# Mutating a minibinder against a Haloglomus ester cyclase

The target, an ester cyclase from Haloglomus: MDASTATPTTVRERLTEAWNDHDREAMAERYAEELAVPNAEPDTRSRAEQLDAEMAFFESFPDATATIQDLFAAPDGDRVFVRWHVTATHDGNFAGIAPTGNSLSYEEWALYEVADGHITGIRATRDSLEMLEQLDALDWPPEEGEGSW

The starting binder, 66 residues long: SKTNKEYIKLIREEAKHVEEFGPNPKVLNIDIKSMEKEGDDLIVIFDVVAELPDGRILKKRVRARL

The two are predicted to dock like this:
């Protein structure tokens, strides 16, 4: 990665472009081999696990598109905050909910840690209650229990 | 047994009454971390992001039995 283009802001912008292309390999280039995910259980995630989850999301929402609303680096120079808006159509199983054909529109707020041009950590929150409301599924909760989001 | 809409309403009420937020929080989002049935109850763990009247933004994890 070119040092002049390897800022946290640039790395995070490249991730959004890859995400919007639903391009596993392009996304893989943005992640370190292991990620800290301190608000999740487990609190670490391999690059492969992160990519598998993202690709599964695209399988459920094949037209998913994200638009950055806010993007700025923290003063310490190794973290970047993003607020992005996602739109999609529910066209596959998601969190145990059979496809509804409904539209999704929600926000995610996330803080990314970046080292040596790669994402090493993610702390995110998204409005998943709003997502559940938009999906309007008949069965609540989804079968398979906790952590499905 | 409760409907999905009733559960959503209850979760939103729980979010508004997180003790650490004090009175009159503005709930900005609710992120479901897990849901699990225990008998007739639904156990929900979720994160709430709220803006307080003094402008601070806080995030709290809540466990609710519904």
């Amino acid at each position: 990665m070119d040092a002049s283009t390897a800022t946290p802001t640039t790395v995070r912008e490249r991730l959004t472009e890859a995400w919007n292309d639903h391009d596993r390999e392009a996304m893989a280039e943005r992640y370190a081999e292991e990620l800290a995910v301190p608000n999740a259980e487990p609190d670490t995630r391999s690059r492969a696990e992160q990519l598998d989850a993202e690709m599964a999301f695209f399988e459920s929402f094949p037209d998913a598109t994200a638009t950055i609303q806010d993007l700025f680096a923290a003063p310490d120079g190794d973290r970047v905050f993003v607020r992005w808006h996602v739109t999609a159509t529910h066209d596959g199983n998601f969190a145990g909910i059979a496809p509804t054909g409904n539209s999704l529109s929600y926000e995610e707020w996330a803080l990314y840690e970046v080292a040596d041009g790669h994402i090493t950590g993610i702390r995110a929150t998204r409005d998943s209650l709003e997502m559940l409301e938009q999906l309007d599924a008949l069965d609540w909760p989804p079968e398979e229990g906790e952590g499905s989001w | 047994s409760k409907t999905n809409k009733e559960y959503i309403k209850l979760i939103r009420e729980e979010a508004k009454h997180v003790e650490e937020f004090g009175p009159n929080p503005k709930v900005l989002n609710i992120d479901i971390k897990s849901m699990e049935k225990e008998g007739d109850d639904l156990i929900v763990i979720f994160d709430v992001v709220a803006e307080l009247p003094d402008g601070r933004i806080l995030k709290k994890r809540v466990r609710a039995r519904l």

The site centers on the target stretch from T125 to E133, where a strand leads into a helix, and extends into a loop carrying W140 and P141. The binder's first strand hydrogen-bonds along T125 to L129. Its first helix covers target L129, while binder R12 forms salt bridges with target E130 and E133.

Every structure and binding effect here is a computed prediction, plausible but unmeasured. Each step makes one mutation in the incumbent, the best design so far.

## Step 1: M35E

Binder M35, on the first strand, rests against target W140. The prediction for the M35E variant is that it binds the target better.

The glutamate hydrogen-bonds to W140, touches target P142 and G147, and makes a backbone hydrogen bond with G147. A polar tip may suit this loop better than methionine does. M35E is carried forward.

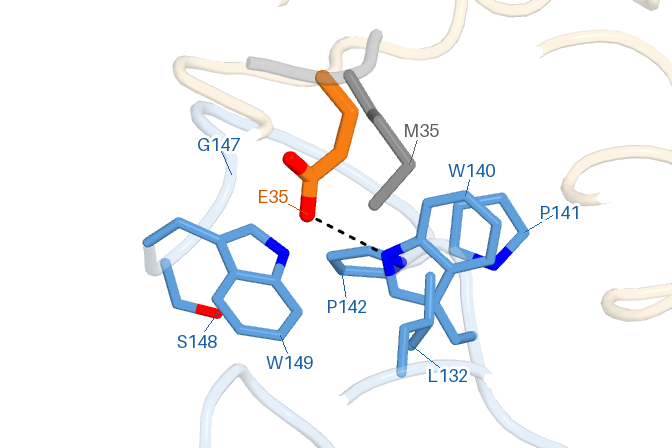
M35E near target W140, P142 and G147, with the old side chain gray, the new one orange and target residues blue. Here and below, any dashes link polar atoms that lie close in one sampled model; some don't hold up in repeat predictions, and the text doesn't count them.

## Step 2: L42Q

Binder L42, on the second strand, lies against target P141. With L42Q included, the binder is expected to fall far short of the incumbent.

The variant cannot be placed on the target with confidence, so its contacts are unknown. A polar amide probably makes a poor partner for the proline ring, though it could also unsettle the binder's fold. Leucine stays.

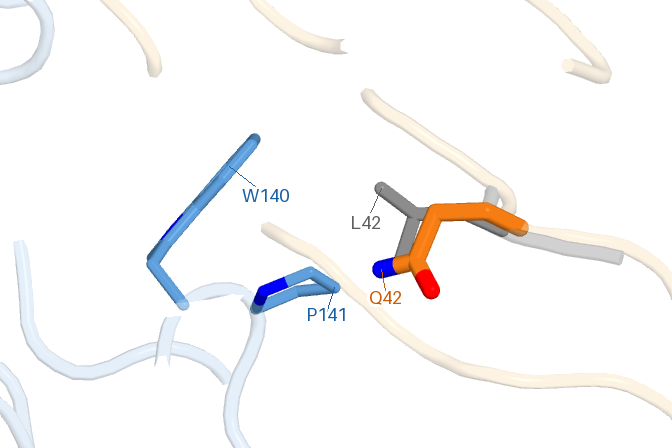
L42Q overlaid on the earlier design's pose, beside target W140 and P141.

## Step 3: K59E

Binder K59, on the third strand, only grazes target N39 and T125. With K59E in place, the target is predicted to be engaged better than by the incumbent.

The glutamate forms a salt bridge with target R123 and a hydrogen bond to T125. Reversing the charge likely turns a nearby arginine into a partner. K59E joins M35E.

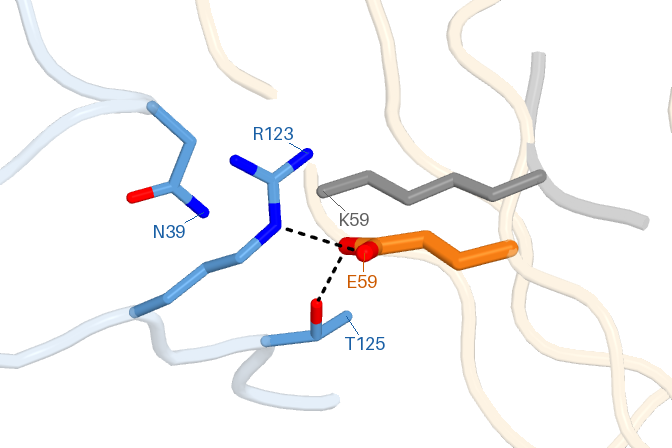
K59E with target N39, R123 and T125.

## Step 4: R61E

Binder R61, on the same strand, hydrogen-bonds to the backbone of target N39. Modelled engagement of the target wanes in the R61E variant.

E61 finds no lasting partner, and new contacts from binder D47 to N39 and binder E35 to target P141 do not compensate. Arginine can donate a hydrogen bond to a backbone carbonyl and glutamate cannot, which may explain the loss. Arginine stays.

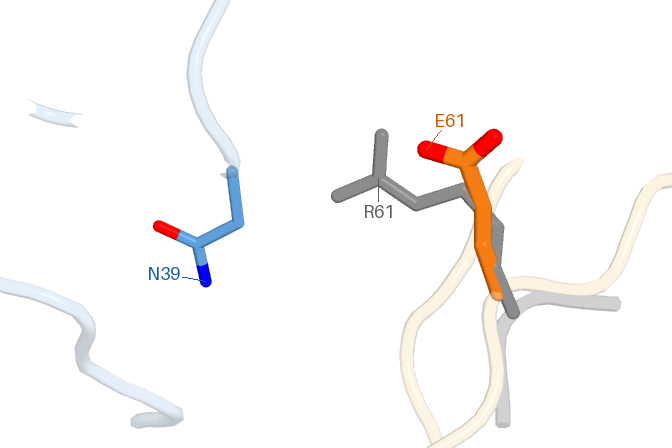
R61E beside target N39.

## Step 5: D31E

Binder D31, on the first strand, nestles against target T125 and R126 and hydrogen-bonds to S128 and the R126 backbone. At a glance, D31E seems to hurt predicted binding severely.

The glutamate manages only a hydrogen bond to T125, while binder N29 gains one to the target D127 backbone. The charge is unchanged, so the extra methylene probably pushes the carboxylate past its partners. Aspartate stays.

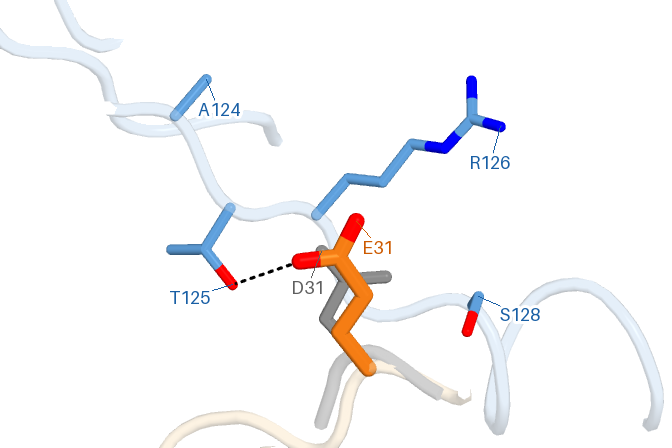
D31E with target T125, R126 and S128.

## Step 6: I32L

Binder I32, next along the strand, touches target L129 and W140, and its backbone hydrogen-bonds to S128. The I32L variant is computed to bind about as tightly as the incumbent.

Leucine keeps the S128 bond and the L129 contact, and trades W140 for target W149. Either isomer seems to supply enough nonpolar bulk. The incumbent stands.

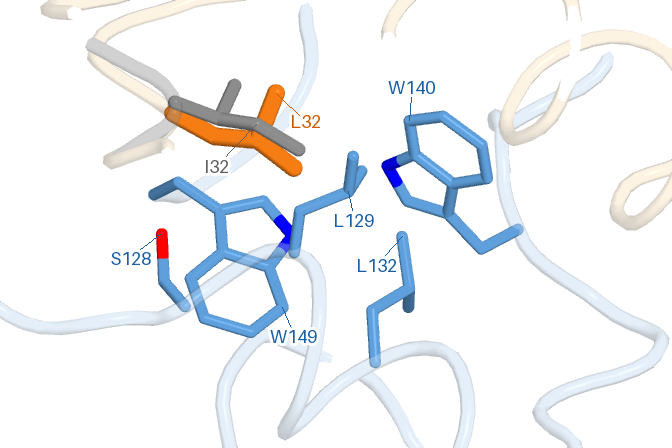
I32L among target S128, L129, W140 and W149.

## Step 7: N29L

Binder N29, on the first strand, leans against target D127. Here is the prediction for the N29L variant: it binds the target better.

Leucine keeps D127 and also reaches target E107, W109 and T125. A nonpolar side chain likely covers the tryptophan and its neighbors better than an amide can. Elsewhere, binder L42 gains target W140, binder N4 shifts its hydrogen bond from the target A137 backbone to L138, and binder K5 loses its salt bridge with target D136. N29L is carried forward.

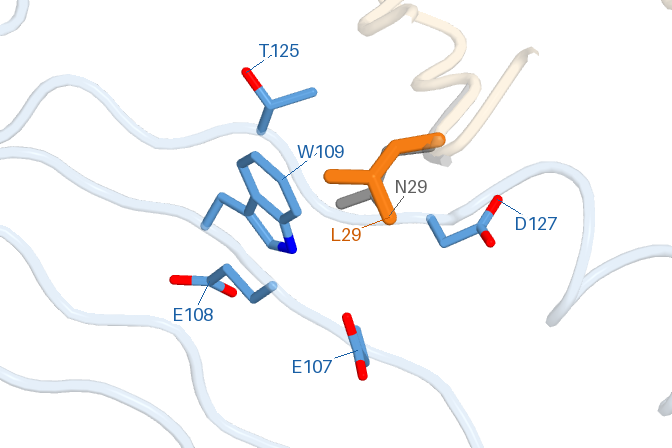
N29L with target E107, W109, T125 and D127.

## Step 8: Y7H

Binder Y7, on the first helix, sits against target W140 and P141. With Y7H included, the binder is expected to track the incumbent closely.

The smaller histidine only brushes W140, while the salt bridge from binder K5 to target D136 returns. Either the tyrosine contributes little or shifts elsewhere offset its loss. The incumbent stands.

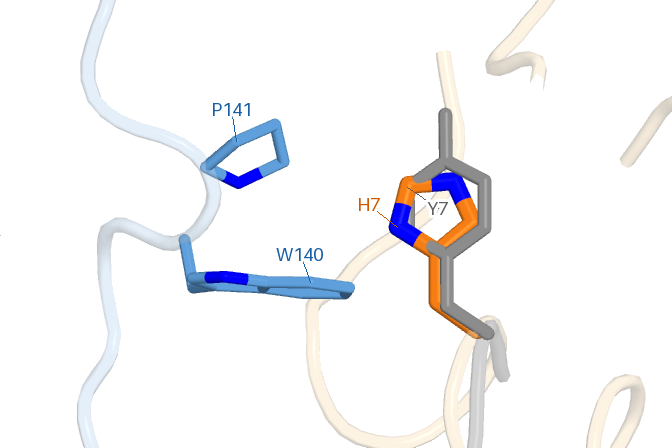
Y7H beside target W140 and P141.

## Step 9: N4L

Binder N4, early in the helix, touches target W140 and hydrogen-bonds to the L138 backbone. With N4L in place, the target is predicted to be engaged as well as by the incumbent.

Leucine contacts target L132, D136, A137 and W140 and bonds to L138 through its own backbone. Binder I8, R12 and I32 each give up some packing, so gains and losses may cancel. Asparagine stays.

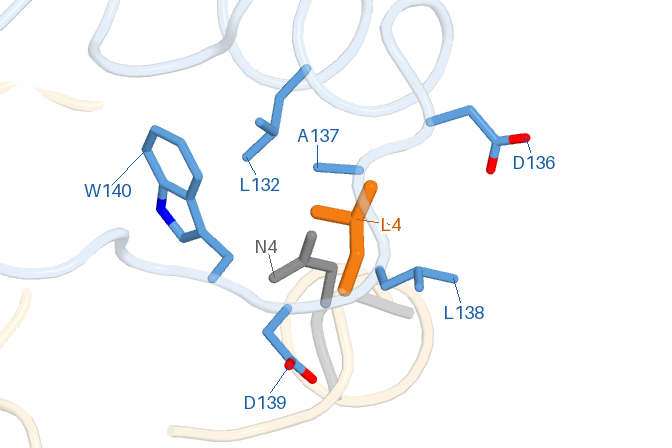
N4L with target L132, D136, A137, L138 and W140.

## Step 10: D31Y

Binder D31 lies against target T125 and R126, hydrogen-bonded to S128 and the R126 backbone. Computed engagement of the target weakens in the D31Y variant.

Tyrosine touches T125, R126, S128 and W149 and hydrogen-bonds to the W149 backbone, but the aspartate's hydrogen bonds are gone. Glutamate loses them too, which suggests that they matter more than added bulk. Aspartate stays.

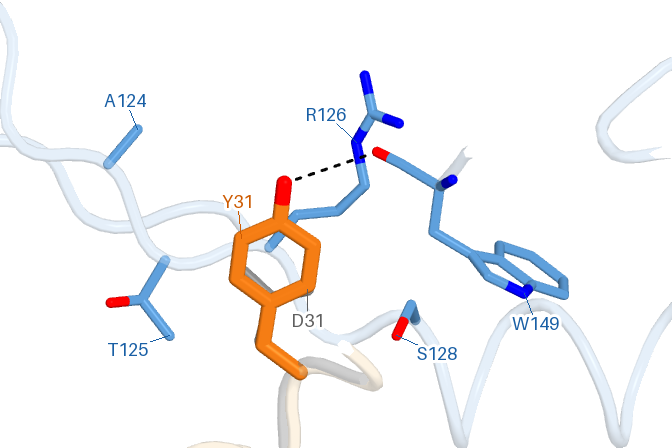
D31Y with target T125, R126, S128 and W149.

## Step 11: I8M

Binder I8, on the first helix, meets target L129, L132 and E133. In brief, I8M looks neutral for predicted binding.

Methionine keeps these partners and reaches target W140, which binder L42 stops touching. The patch seems to accept another nonpolar shape without rewarding it. Isoleucine stays.

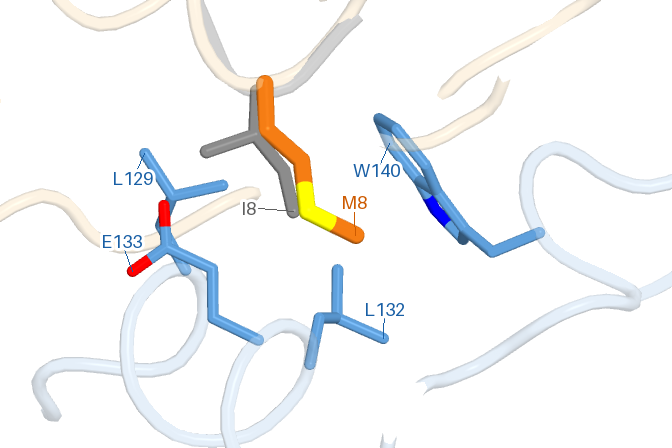
I8M among target L129, L132, E133 and W140.

## Step 12: N4V

Binder N4 rests on target W140 and hydrogen-bonds to the L138 backbone. The N4V variant is modelled to bind about as tightly as the incumbent.

Valine touches target L132, A137 and W140, with a backbone hydrogen bond to L138, while binder I32 and L42 lose W140. As with leucine, packing appears to be redistributed without net benefit. The incumbent stands.

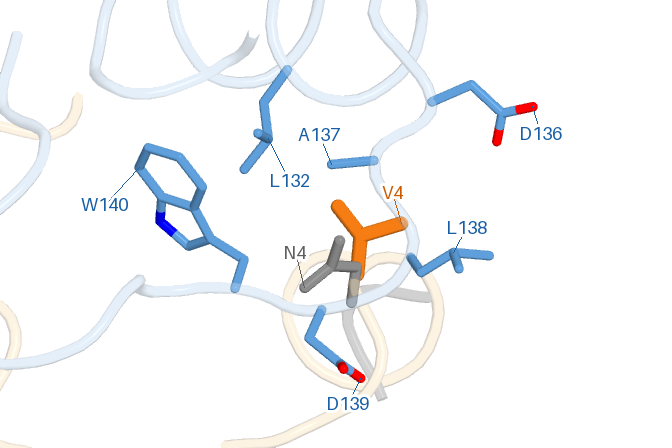
N4V with target L132, A137, L138 and W140.

## Step 13: L58K

Binder L58, on the third strand, has no persistent contact with the target. As for the L58K variant, it is predicted to bind about the same.

Lysine finds no partner either, so the position probably lies outside the interface. Leucine stays.

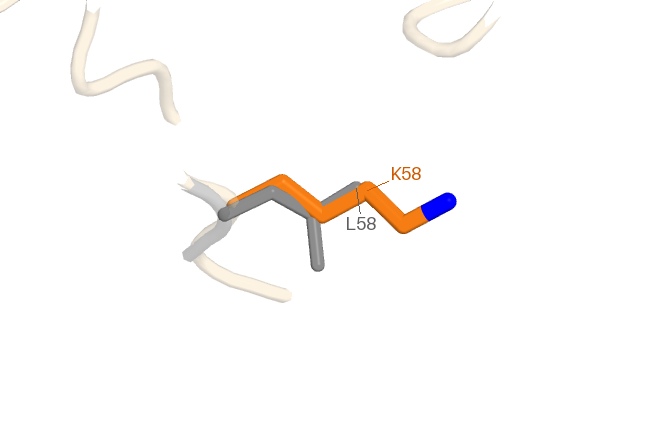
L58K, with no target residue close enough to be drawn.

## Step 14: I30L

Binder I30, on the first strand, touches target L129, and its backbone hydrogen-bonds with D127, S128 and L129. With I30L included, the binder is expected to keep pace with the incumbent.

Leucine preserves all of these contacts. Because the hydrogen bonds come from the main chain, a similar side chain likely leaves them undisturbed. The incumbent stands.

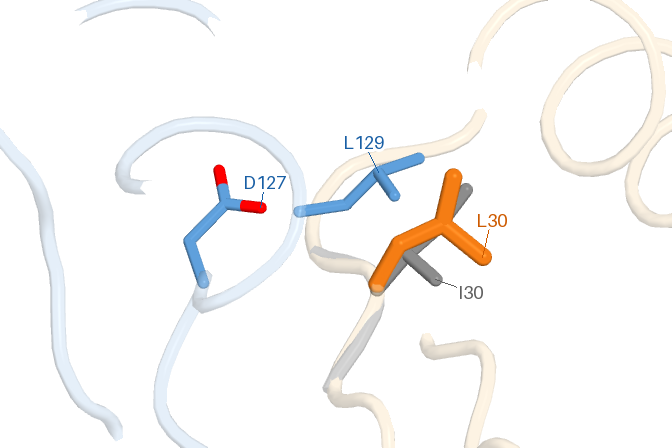
I30L beside target D127 and L129.

## Step 15: I57M

Binder I57, on the third strand, lies against target W109. With I57M in place, the target is engaged about as well as before, according to the prediction.

Methionine meets the same tryptophan, whose broad ring seems content with either nonpolar partner. Isoleucine stays.

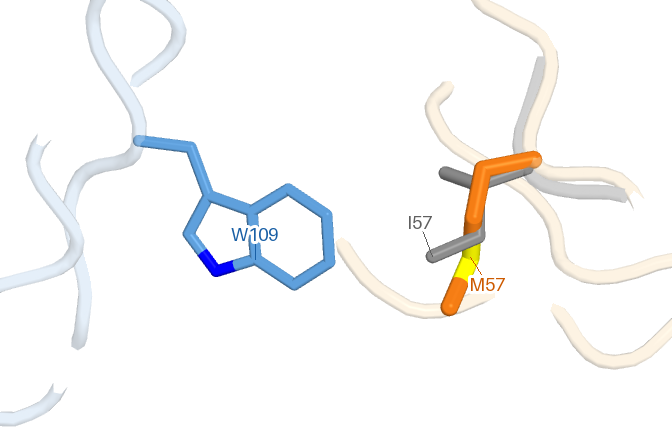
I57M beside target W109.

## Step 16: I8E

Binder I8 sits against target L129, L132 and E133. Predicted engagement of the target drops sharply in the I8E variant.

Glutamate touches L129, E133 and L138 but loses L132, and its negative charge lies close to that of E133. Repulsion and the cost of placing a charge among leucines probably both contribute, which fits the tolerance for uncharged methionine. Isoleucine stays.

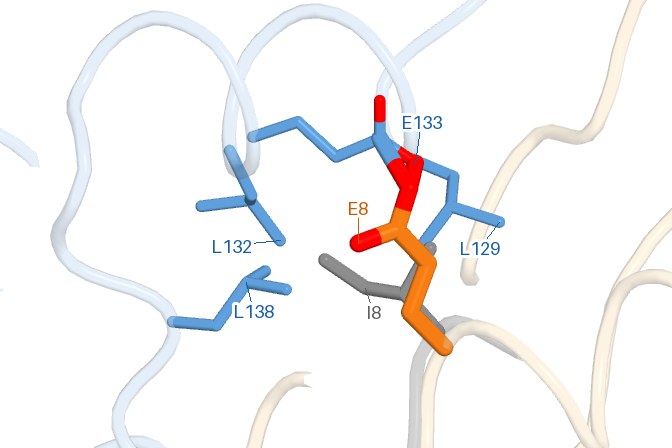
I8E among target L129, L132, E133 and L138.

## Step 17: E35Q

In the incumbent, binder E35 rests against target W140 and P142. In short, E35Q seems to leave predicted binding unchanged.

Glutamine touches target P141 instead. The earlier gain over methionine may therefore owe more to polarity than to charge or any particular contact. Glutamate stays.

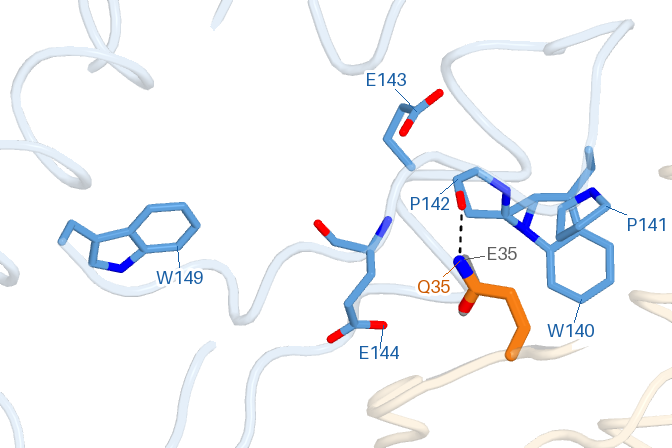
E35Q with target W140, P141 and P142.

## The resulting design

The best design carries N29L, M35E and K59E. It is predicted to bind far better than the start, and its interface is modelled with confidence.

Its sequence: SKTNKEYIKLIREEAKHVEEFGPNPKVLLIDIKSEEKEGDDLIVIFDVVAELPDGRILEKRVRARL

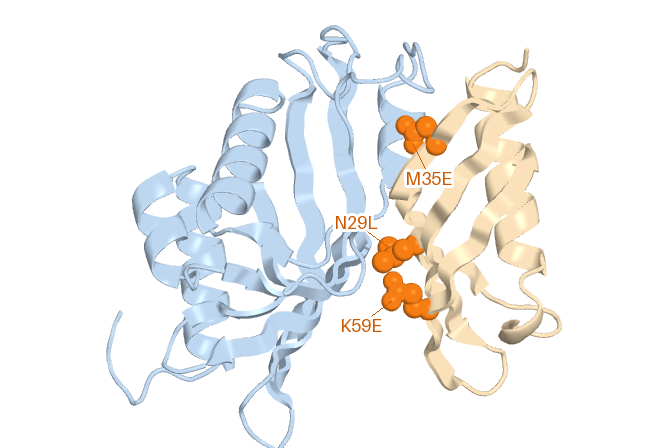
The final complex, with the target pale blue, the binder pale orange and the side chains that differ from the start as orange spheres.

## What this target wants

The predictions favor a binder strand hydrogen-bonded along target R126 to L129, through the backbone of binder positions 30 and 32 and a short aspartate at 31. Around it they favor nonpolar side chains: isoleucine or methionine at binder position 8 for target L129 and L132, leucine at 29 for W109, and leucine at 42 for W140 and P141.

Among polar residues, they favor glutamate at binder position 59 for target R123, arginine at 61 for the N39 backbone, and glutamate or glutamine at 35. Binder positions 4, 7, 30, 32, 57 and 58 tolerate the substitutions tried.

The changes to avoid, on these predictions, are glutamate at binder position 8 or 61, glutamine at 42, and a larger side chain at 31, even one with the same charge.